# Side-chain substitutions in a nanobody designed against a Methanobrevibacter glutaredoxin

The binder covers a face of glutaredoxin from Methanobrevibacter sp. that comprises a cysteine-bearing loop, parts of several helices, an acidic patch and a stretch of exposed backbone. All structures and binding effects described here are computed, and none has been measured.

Target sequence: MLKLYSTECPACKMVVKVLEDNNIEFEKITDEDEVLALANRYEIDNVPFAITSDGVVLASSVDIIEFAKKETK

Starting nanobody (VHH): QVQLVESGGGVVQPGRSLRLSCAASGSGGSLYKSGWYRQAPGKQRELVASIIEANGSTNYADSVKGRFTISRDNSKNTMYLQMNSLKPEDTAVYYCYALYEEEDEGGVPNARLYWGQGTQVTVSS

This is the structural model for those sequences.
């Protein structure tokens, strides 16, 4: 199950819609302390970002959208 | 690009107050959220306070509620953290951060995260 780290910003909401439209199962994590801690740990400079069930980091909205499209093919 | 510069840190005795400032300069997208986090030696970063630009909604860590107040002066493009009743447990490097709504390549929305350089706060008798 994909873990989506979100601050509920407009970009985050758009990515949620893309995941839902592509029927991607995900857990949304909005605890700001957890989100910012992981962003710092992975040296990610944006939100949203995601981590796949096998540990792959999707560091941007573009990466998450591309993941979602690949999974539906 | 946006640059964030903290100021106002220092060494104070327990029970005293400090006011931190975070001044933003440069150009970017639209400010969505900003706030403060802190990191004590050997510990992970922890969120202290945040404020949403659009409605002024604030969030505070339980450990600082009632003692710290976040605010923003948009005319100066500056965010503040008023820290009252300081305790030794508040000793940390304090970093400001800001999320700006921007677009990546191809016009894809993304919230860009900017960090300040940090300012030291030490609470010691």
């Amino acid at each position: 199950m994909l873990k989506l780290y979100s601050t509920e910003c407009p970009a985050c909401k758009m990515v949620v819609k893309v995941l839902e439209d592509n029927n991607i199962e995900f857990e949304k994590i909005t605890d700001e302390d957890e989100v910012l801690a992981l962003a710092n740990r992975y040296e990610i400079d944006n939100v949203p970002f995601a981590i796949t069930s096998d540990g792959v980091v999707l560091a941007s909205s573009v990466d998450i959208i591309e993941f979602a499209k690949k999974e539906t093919k | 690009q946006v640059q964030l510069v903290e100021s106002g840190g220092g060494v104070v005795q327990p029970g005293r107050s400090l006011r931190l400032s975070c001044a933003a300069s440069g150009s970017g997208g639209s400010l969505y959220k900003s706030g403060w986090y802190r990191q004590a030696p050997g510990k992970q970063r922890e969120l202290v306070a945040s404020i949403i630009e659009a409605n002024g909604s604030t969030n505070y860590a339980d450990s600082v509620k009632g003692r710290f107040t976040i605010s923003r002066d948009n005319s100066k493009n500056t965010m503040y953290l008023q820290m009252n009743s300081l305790k030794p447990e508040d000793t940390a490097v304090y970093y400001c951060y800001a999320l700006y709504e921007e677009e990546d390549e191809g016009g894809v929305p993304n919230a860009r995260l900017y960090w300040g350089q940090g300012t030291q706060v030490t609470v010691s008798s």

Numbering is sequential along each chain and follows no antibody scheme. Initially, the binder's CDR3 runs across target Pro10, Ala11, Asp45, Val47 and Ser61, while CDR1, CDR2 and the framework converge near target Glu32. Substitutions are always in the binder, and each design is compared with its parent, the best design up to that point.

(1) By the model's reckoning, the p.Pro109Leu and p.Ala111Gly variant is a stronger binder than the parent. In CDR3, Leu109 keeps the backbone hydrogen bond to target Ser61 and packs against target Pro10 and Ala11, where proline lay against Ala11 and Met14. Gly111 gives up alanine's packing on target Val47 but retains the main-chain bond to it. Better nonpolar coverage or a closer backbone approach could be responsible. Both substitutions are carried forward.

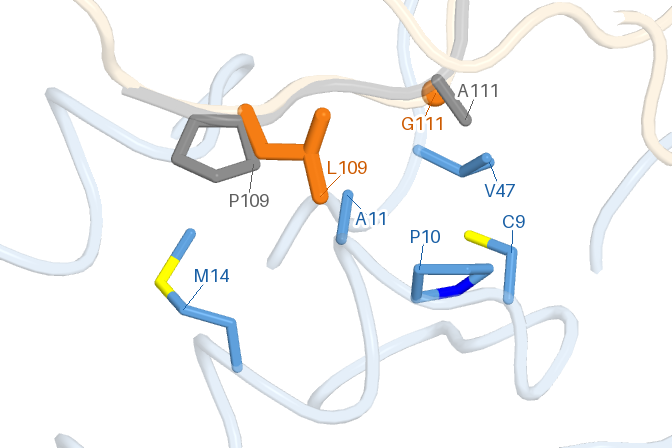
Binder p.Pro109Leu and p.Ala111Gly near target Pro10, Ala11, Met14 and Val47, with old side chains gray, new ones orange and target residues blue. The close-ups each come from a single predicted structure, whose polar contacts are dashed; the text goes by what most predictions agree on, which may be fewer bonds.

(2) In the presence of p.Tyr97Thr and p.Asn110Gln, both in CDR3, predicted binding is enhanced. Tyr97 had bonded to target Glu32 and packed on target Leu36, whereas threonine makes no lasting contact. Gln110 only grazes the target, giving up asparagine's hydrogen bonds to Ser61. However, binder Tyr32 now bonds to target Glu32 and packs on target Thr7 and Glu8, suggesting that removing one tyrosine makes room for another. The pair is retained, although their contributions cannot be separated.

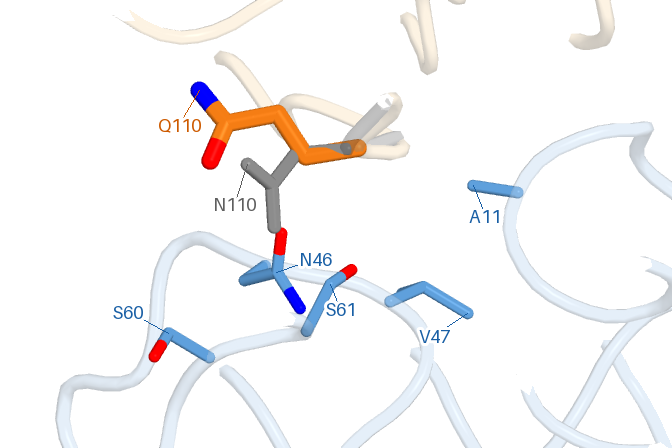
Binder p.Asn110Gln with target Ala11, Asn46, Val47 and Ser61.

(3) Computed ranking places p.Lys33Asn below the parent. This CDR1 lysine forms salt bridges with target Glu32 and Asp33, but the shorter, neutral asparagine scarcely reaches Glu32. Binder Tyr32 also loses its bond to that glutamate. The acidic patch appears to favor a long, positively charged partner, and lysine stays.

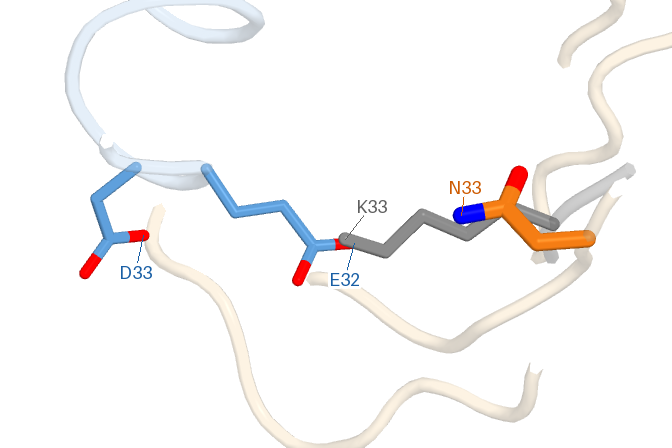
Binder p.Lys33Asn with target Glu32 and Asp33.

(4) With p.Leu109Ile, modelled binding is essentially unaffected. Isoleucine packs on target Pro10 and Ala11 as leucine does, though the backbone bond to target Ser61 disappears. This nonpolar patch seems to accept either branching pattern. The parent keeps leucine.

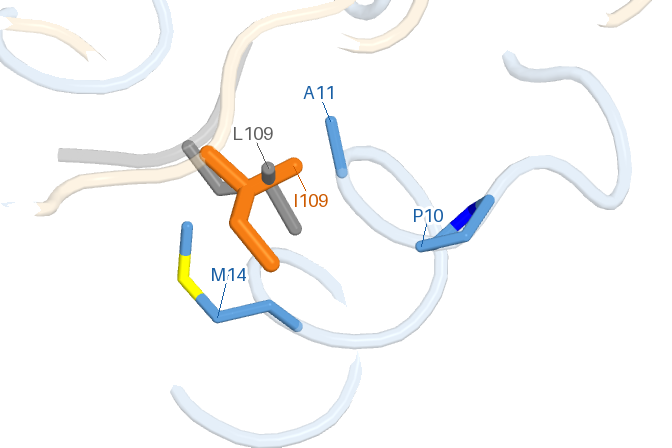
Binder p.Leu109Ile with target Pro10, Ala11 and Met14.

(5) The combination of p.Ile52Leu and p.Glu101Gly is predicted to be strongly unfavorable. In CDR2, Ile52 only brushes target Glu32, and leucine has no persistent contact. In CDR3, glycine forfeits the packing of Glu101 on target Cys9, Pro10 and Ala11, along with its bond to the Ala11 backbone. Binder Tyr32 also releases target Glu32. The missing side chain at 101 is a plausible cause, but is not isolated here, and neither substitution is kept.

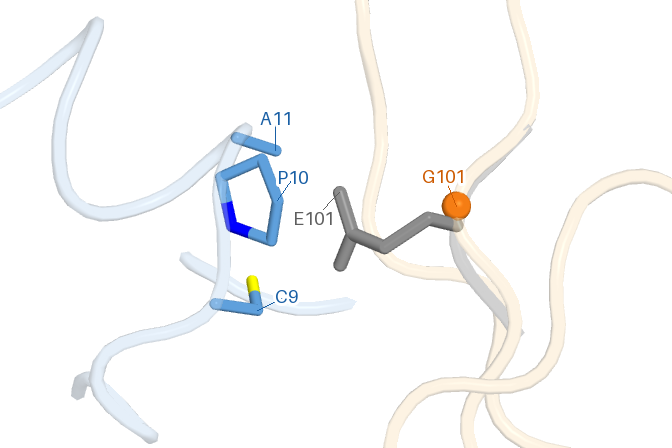
Binder p.Glu101Gly with target Cys9, Pro10 and Ala11.

(6) When p.Tyr32Phe and p.Arg112Lys are examined together, the computed result is a large loss relative to the parent. Lys112 in CDR3 preserves arginine's packing and salt bridge with target Asp45. Phe32 in CDR1 lacks the hydroxyl that bonds to target Glu32, and trades packing on target Thr7 and Glu32 for Pro10. Binder Lys33 also loses its bridge to target Asp33. The contacts implicate the hydroxyl, without proving it, and the pair is discarded.

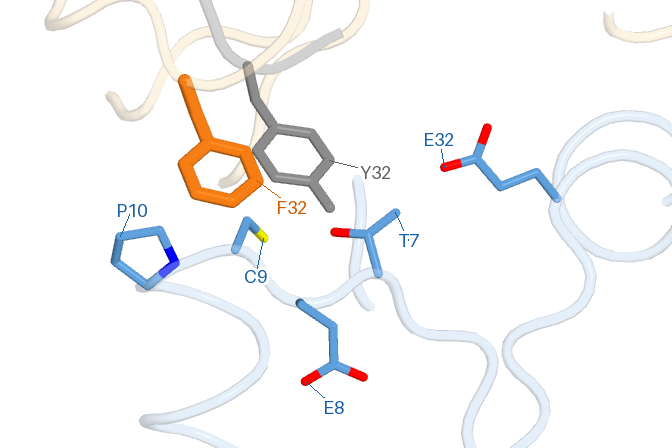
Binder p.Tyr32Phe with target Thr7, Glu8, Cys9, Pro10 and Glu32.

(7) The model rates p.Gly111Lys a much weaker binder than the parent. Glycine pairs its backbone with that of target Val47, whereas the lysine variant yields no reliable complex. A long, charged side chain probably cannot fit where the two chains approach so closely, and glycine remains.

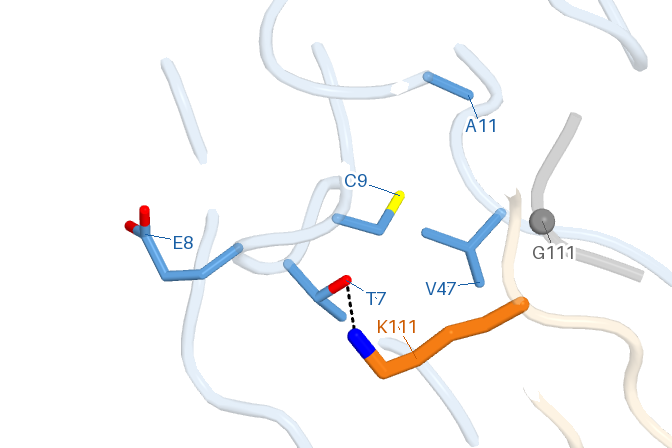
Binder p.Gly111Lys with target Thr7, Cys9, Ala11 and Val47.

(8) With p.Gly111Asn, predicted binding is greatly diminished. Asparagine keeps the main-chain bond to target Val47 and adds packing and a hydrogen bond to target Thr7. However, the binder shifts, and its Tyr32 loses packing on target Thr7, Glu8 and Cys9. The new contacts seem to come at the expense of the wider fit, and the substitution is dropped.

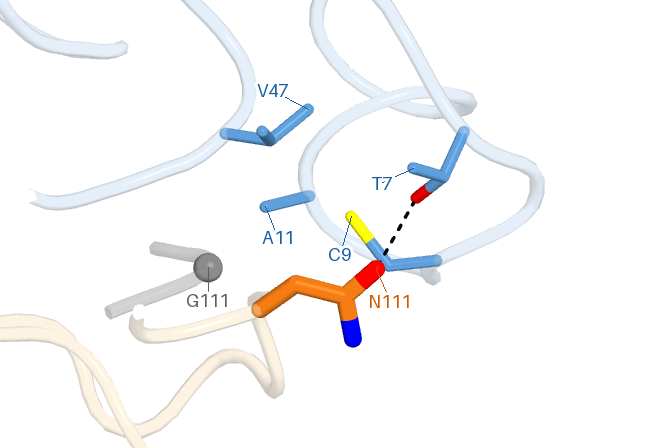
Binder p.Gly111Asn with target Thr7, Cys9, Ala11 and Val47.

(9) The calculation places p.Glu101Phe above the parent. Glutamate touches target Cys9, Pro10 and Ala11 and bonds to the Ala11 backbone, while phenylalanine packs on Pro10 alone. Binder Arg112 also stops packing on target Asp45. The contacts do not readily explain the gain, though an aromatic ring may suit the nonpolar proline better than a carboxylate does. Phe101 is carried forward.

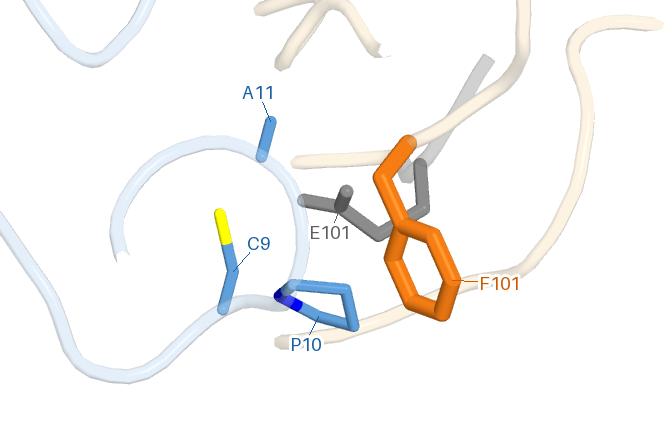
Binder p.Glu101Phe with target Cys9, Pro10 and Ala11.

(10) Under p.Tyr32Phe and p.Gln110Tyr, modelled binding suffers severely. In the parent, Tyr32 bonds to target Glu32 and the Glu8 backbone, and Gln110 now bonds to the backbone of target Ser61. The variant has no dependable binding geometry and is set aside. Loss of the hydroxyl would be consistent with design 6, but added bulk at 110 could also contribute.

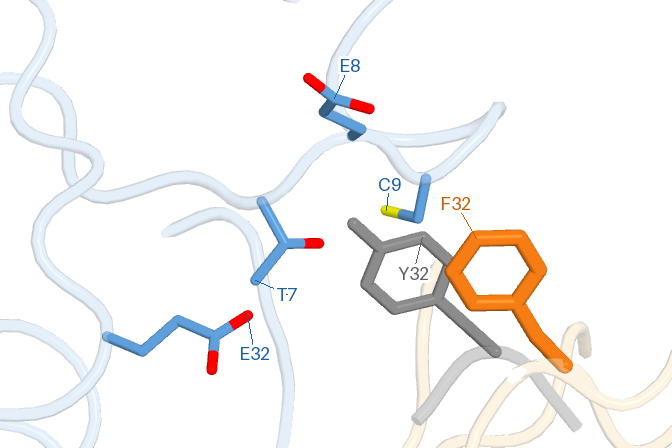
Binder p.Tyr32Phe with target Thr7, Glu8, Cys9 and Glu32.

(11) Together, p.Leu109Trp and p.Leu113Pro are computed to be highly unfavorable. Leu113 in CDR3 packs on target Leu36 and Asp45 and shares a main-chain bond with Asp45. Proline lacks an amide hydrogen and could disrupt this pairing, while tryptophan may be too large for leucine's place against target Pro10 and Ala11. No credible complex emerges to distinguish these possibilities, and both leucines stay.

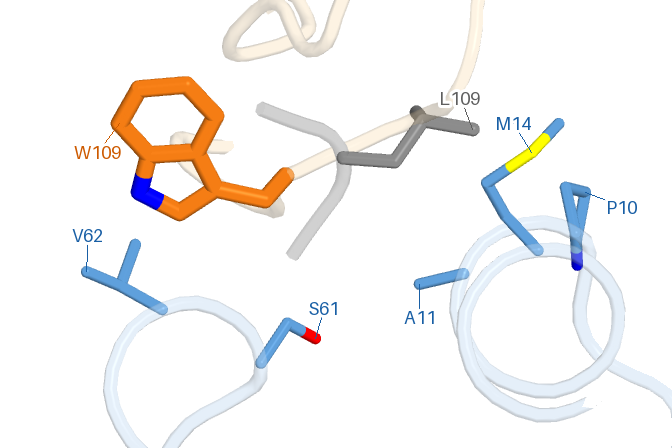
Binder p.Leu109Trp with target Pro10, Ala11, Met14 and Ser61.

(12) For p.Leu99Phe with p.Gly111Ser, the predicted result is a steep loss relative to the parent. Both CDR3 positions meet target Val47, Leu99 by packing and Gly111 through its backbone. Enlarging them may crowd the valine, although the modelled placement is too uncertain to show this. Neither is adopted.

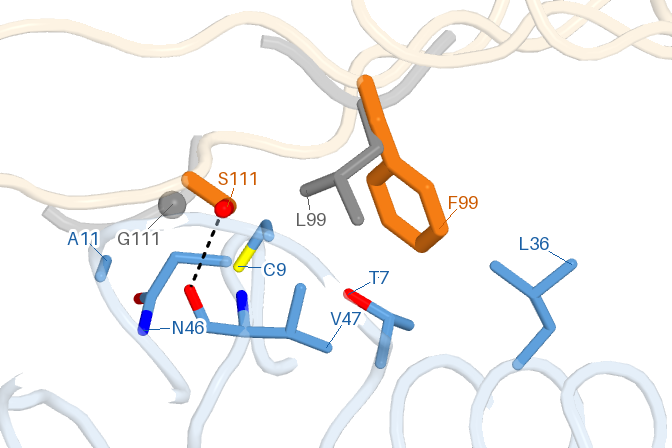
Binder p.Leu99Phe and p.Gly111Ser with target Thr7, Leu36, Asn46 and Val47.

(13) By the model's estimate, p.Thr97Trp binds far more weakly than the parent. Threonine makes only glancing contact with target Leu36, whereas tryptophan packs on both Leu36 and target Glu32. Binder Tyr32 meanwhile loses its hold on target Glu32 and Thr7. This reverses the change seen in design 2 and suggests that a large ring at 97 competes with Tyr32. Threonine is retained.

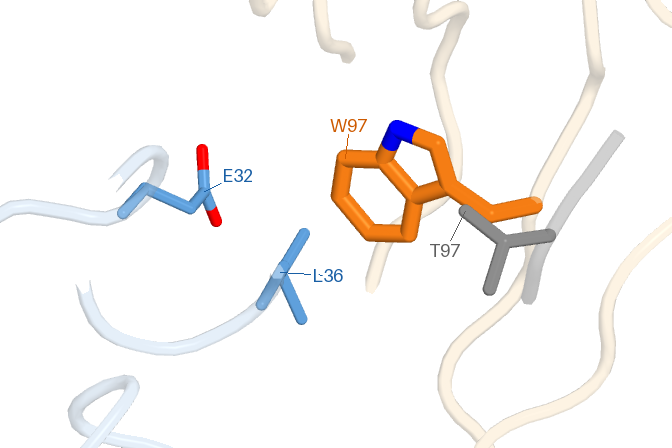
Binder p.Thr97Trp with target Glu32 and Leu36.

(14) In the presence of p.Ser50His, computed binding is sharply reduced. The small CDR2 serine hydrogen-bonds to target Asp33, while histidine loses this bond and merely skims target Glu32. Binder Tyr32 again parts from Glu32. The imidazole may be too bulky for this polar cluster, and serine stays.

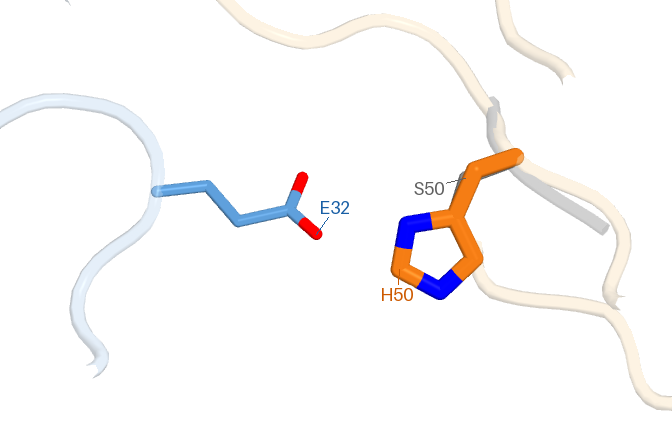
Binder p.Ser50His near target Glu32, with the old binder superimposed on the new pose.

(15) The prediction places p.Tyr32Gly with p.Leu113Phe far below the parent. Glycine removes the ring and hydroxyl that engage target Thr7, Glu8, Cys9 and Glu32. Phenylalanine puts a larger group where leucine fits against target Leu36 and Asp45. The complex cannot be modelled with confidence, blame cannot be apportioned, and the pair is rejected.

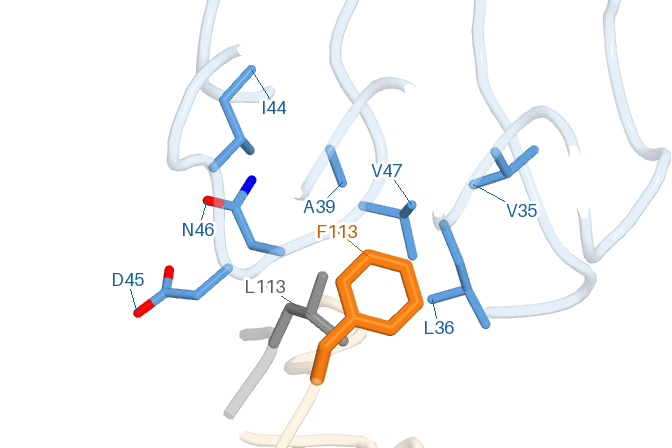
Binder p.Leu113Phe with target Leu36, Ile44, Asp45 and Val47.

(16) With p.Thr97Ile and p.Leu109Ser, expected binding suffers heavily. Serine is small and polar, and probably cannot replace leucine's packing on target Pro10 and Ala11. Isoleucine adds nonpolar bulk where threonine scarcely meets target Leu36. With no trustworthy structure, either could be responsible, and the parent stands.

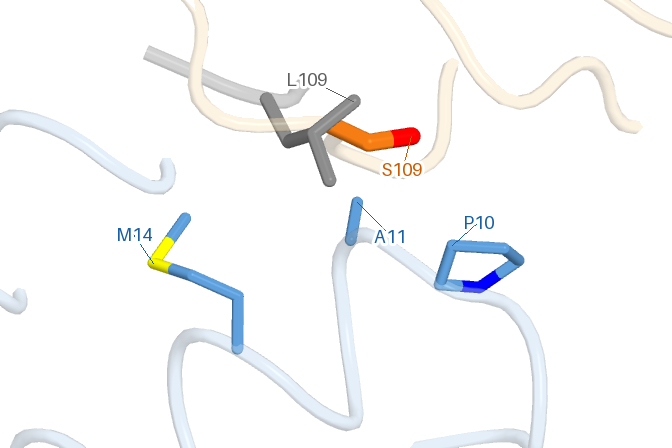
Binder p.Leu109Ser near target Pro10, Ala11 and Met14, with the variant superimposed on the parent's pose.

(17) On its own, p.Tyr32Ala is predicted to be very unfavorable. A methyl group can reproduce neither tyrosine's packing along target Thr7 to Cys9 nor its bond to target Glu32, and no convincing complex is obtained. This single substitution supports the inference that Tyr32 anchors the interface, and it is not kept.

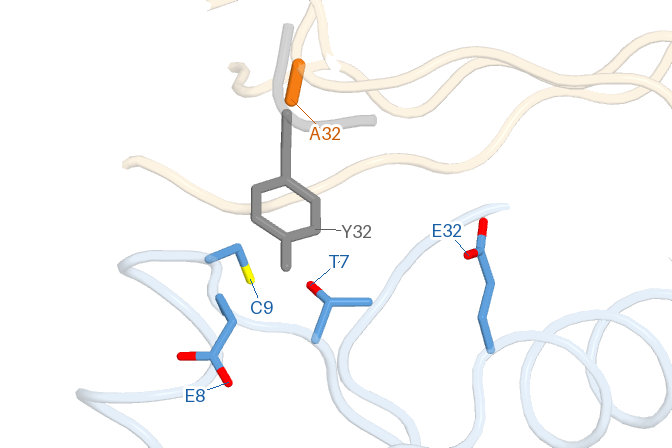
Binder p.Tyr32Ala with target Thr7, Glu8, Cys9 and Glu32.

The best design overall is design 9, which carries p.Tyr97Thr, p.Glu101Phe, p.Pro109Leu, p.Asn110Gln and p.Ala111Gly. Its interface is modelled with confidence, and it is predicted to bind far better than the starting nanobody.

Final sequence: QVQLVESGGGVVQPGRSLRLSCAASGSGGSLYKSGWYRQAPGKQRELVASIIEANGSTNYADSVKGRFTISRDNSKNTMYLQMNSLKPEDTAVYYCTALYFEEDEGGVLQGRLYWGQGTQVTVSS

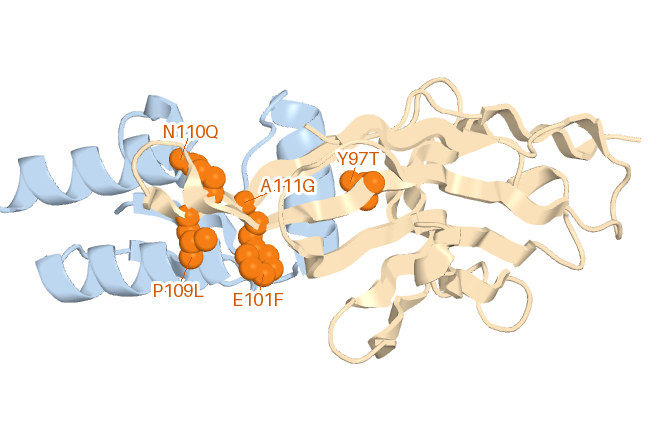
The final complex, with the target pale blue, the binder pale orange and side chains that differ from the start shown as orange spheres.

The predictions favor a binder that meets the acidic patch at target Glu32 and Asp33 with positive charge and hydrogen-bond donors. Binder Tyr32 links Glu32 to the target's Thr7 to Cys9 loop, Lys33 bridges both carboxylates, and a small Ser50 bonds to Asp33. Target Pro10 and Ala11 appear to suit nonpolar partners, namely phenylalanine at binder position 101 and leucine or isoleucine at 109. Target Asp45 and Val47 offer backbone pairing, supplied by binder Leu113 and Gly111, with binder Leu99 packed against the valine.

The predictions argue against trimming binder Tyr32, replacing Lys33 with a short neutral residue, or placing bulky side chains at binder positions 50, 97 and 111. Extra contacts at these last positions seem of little value when they displace Tyr32 from the target.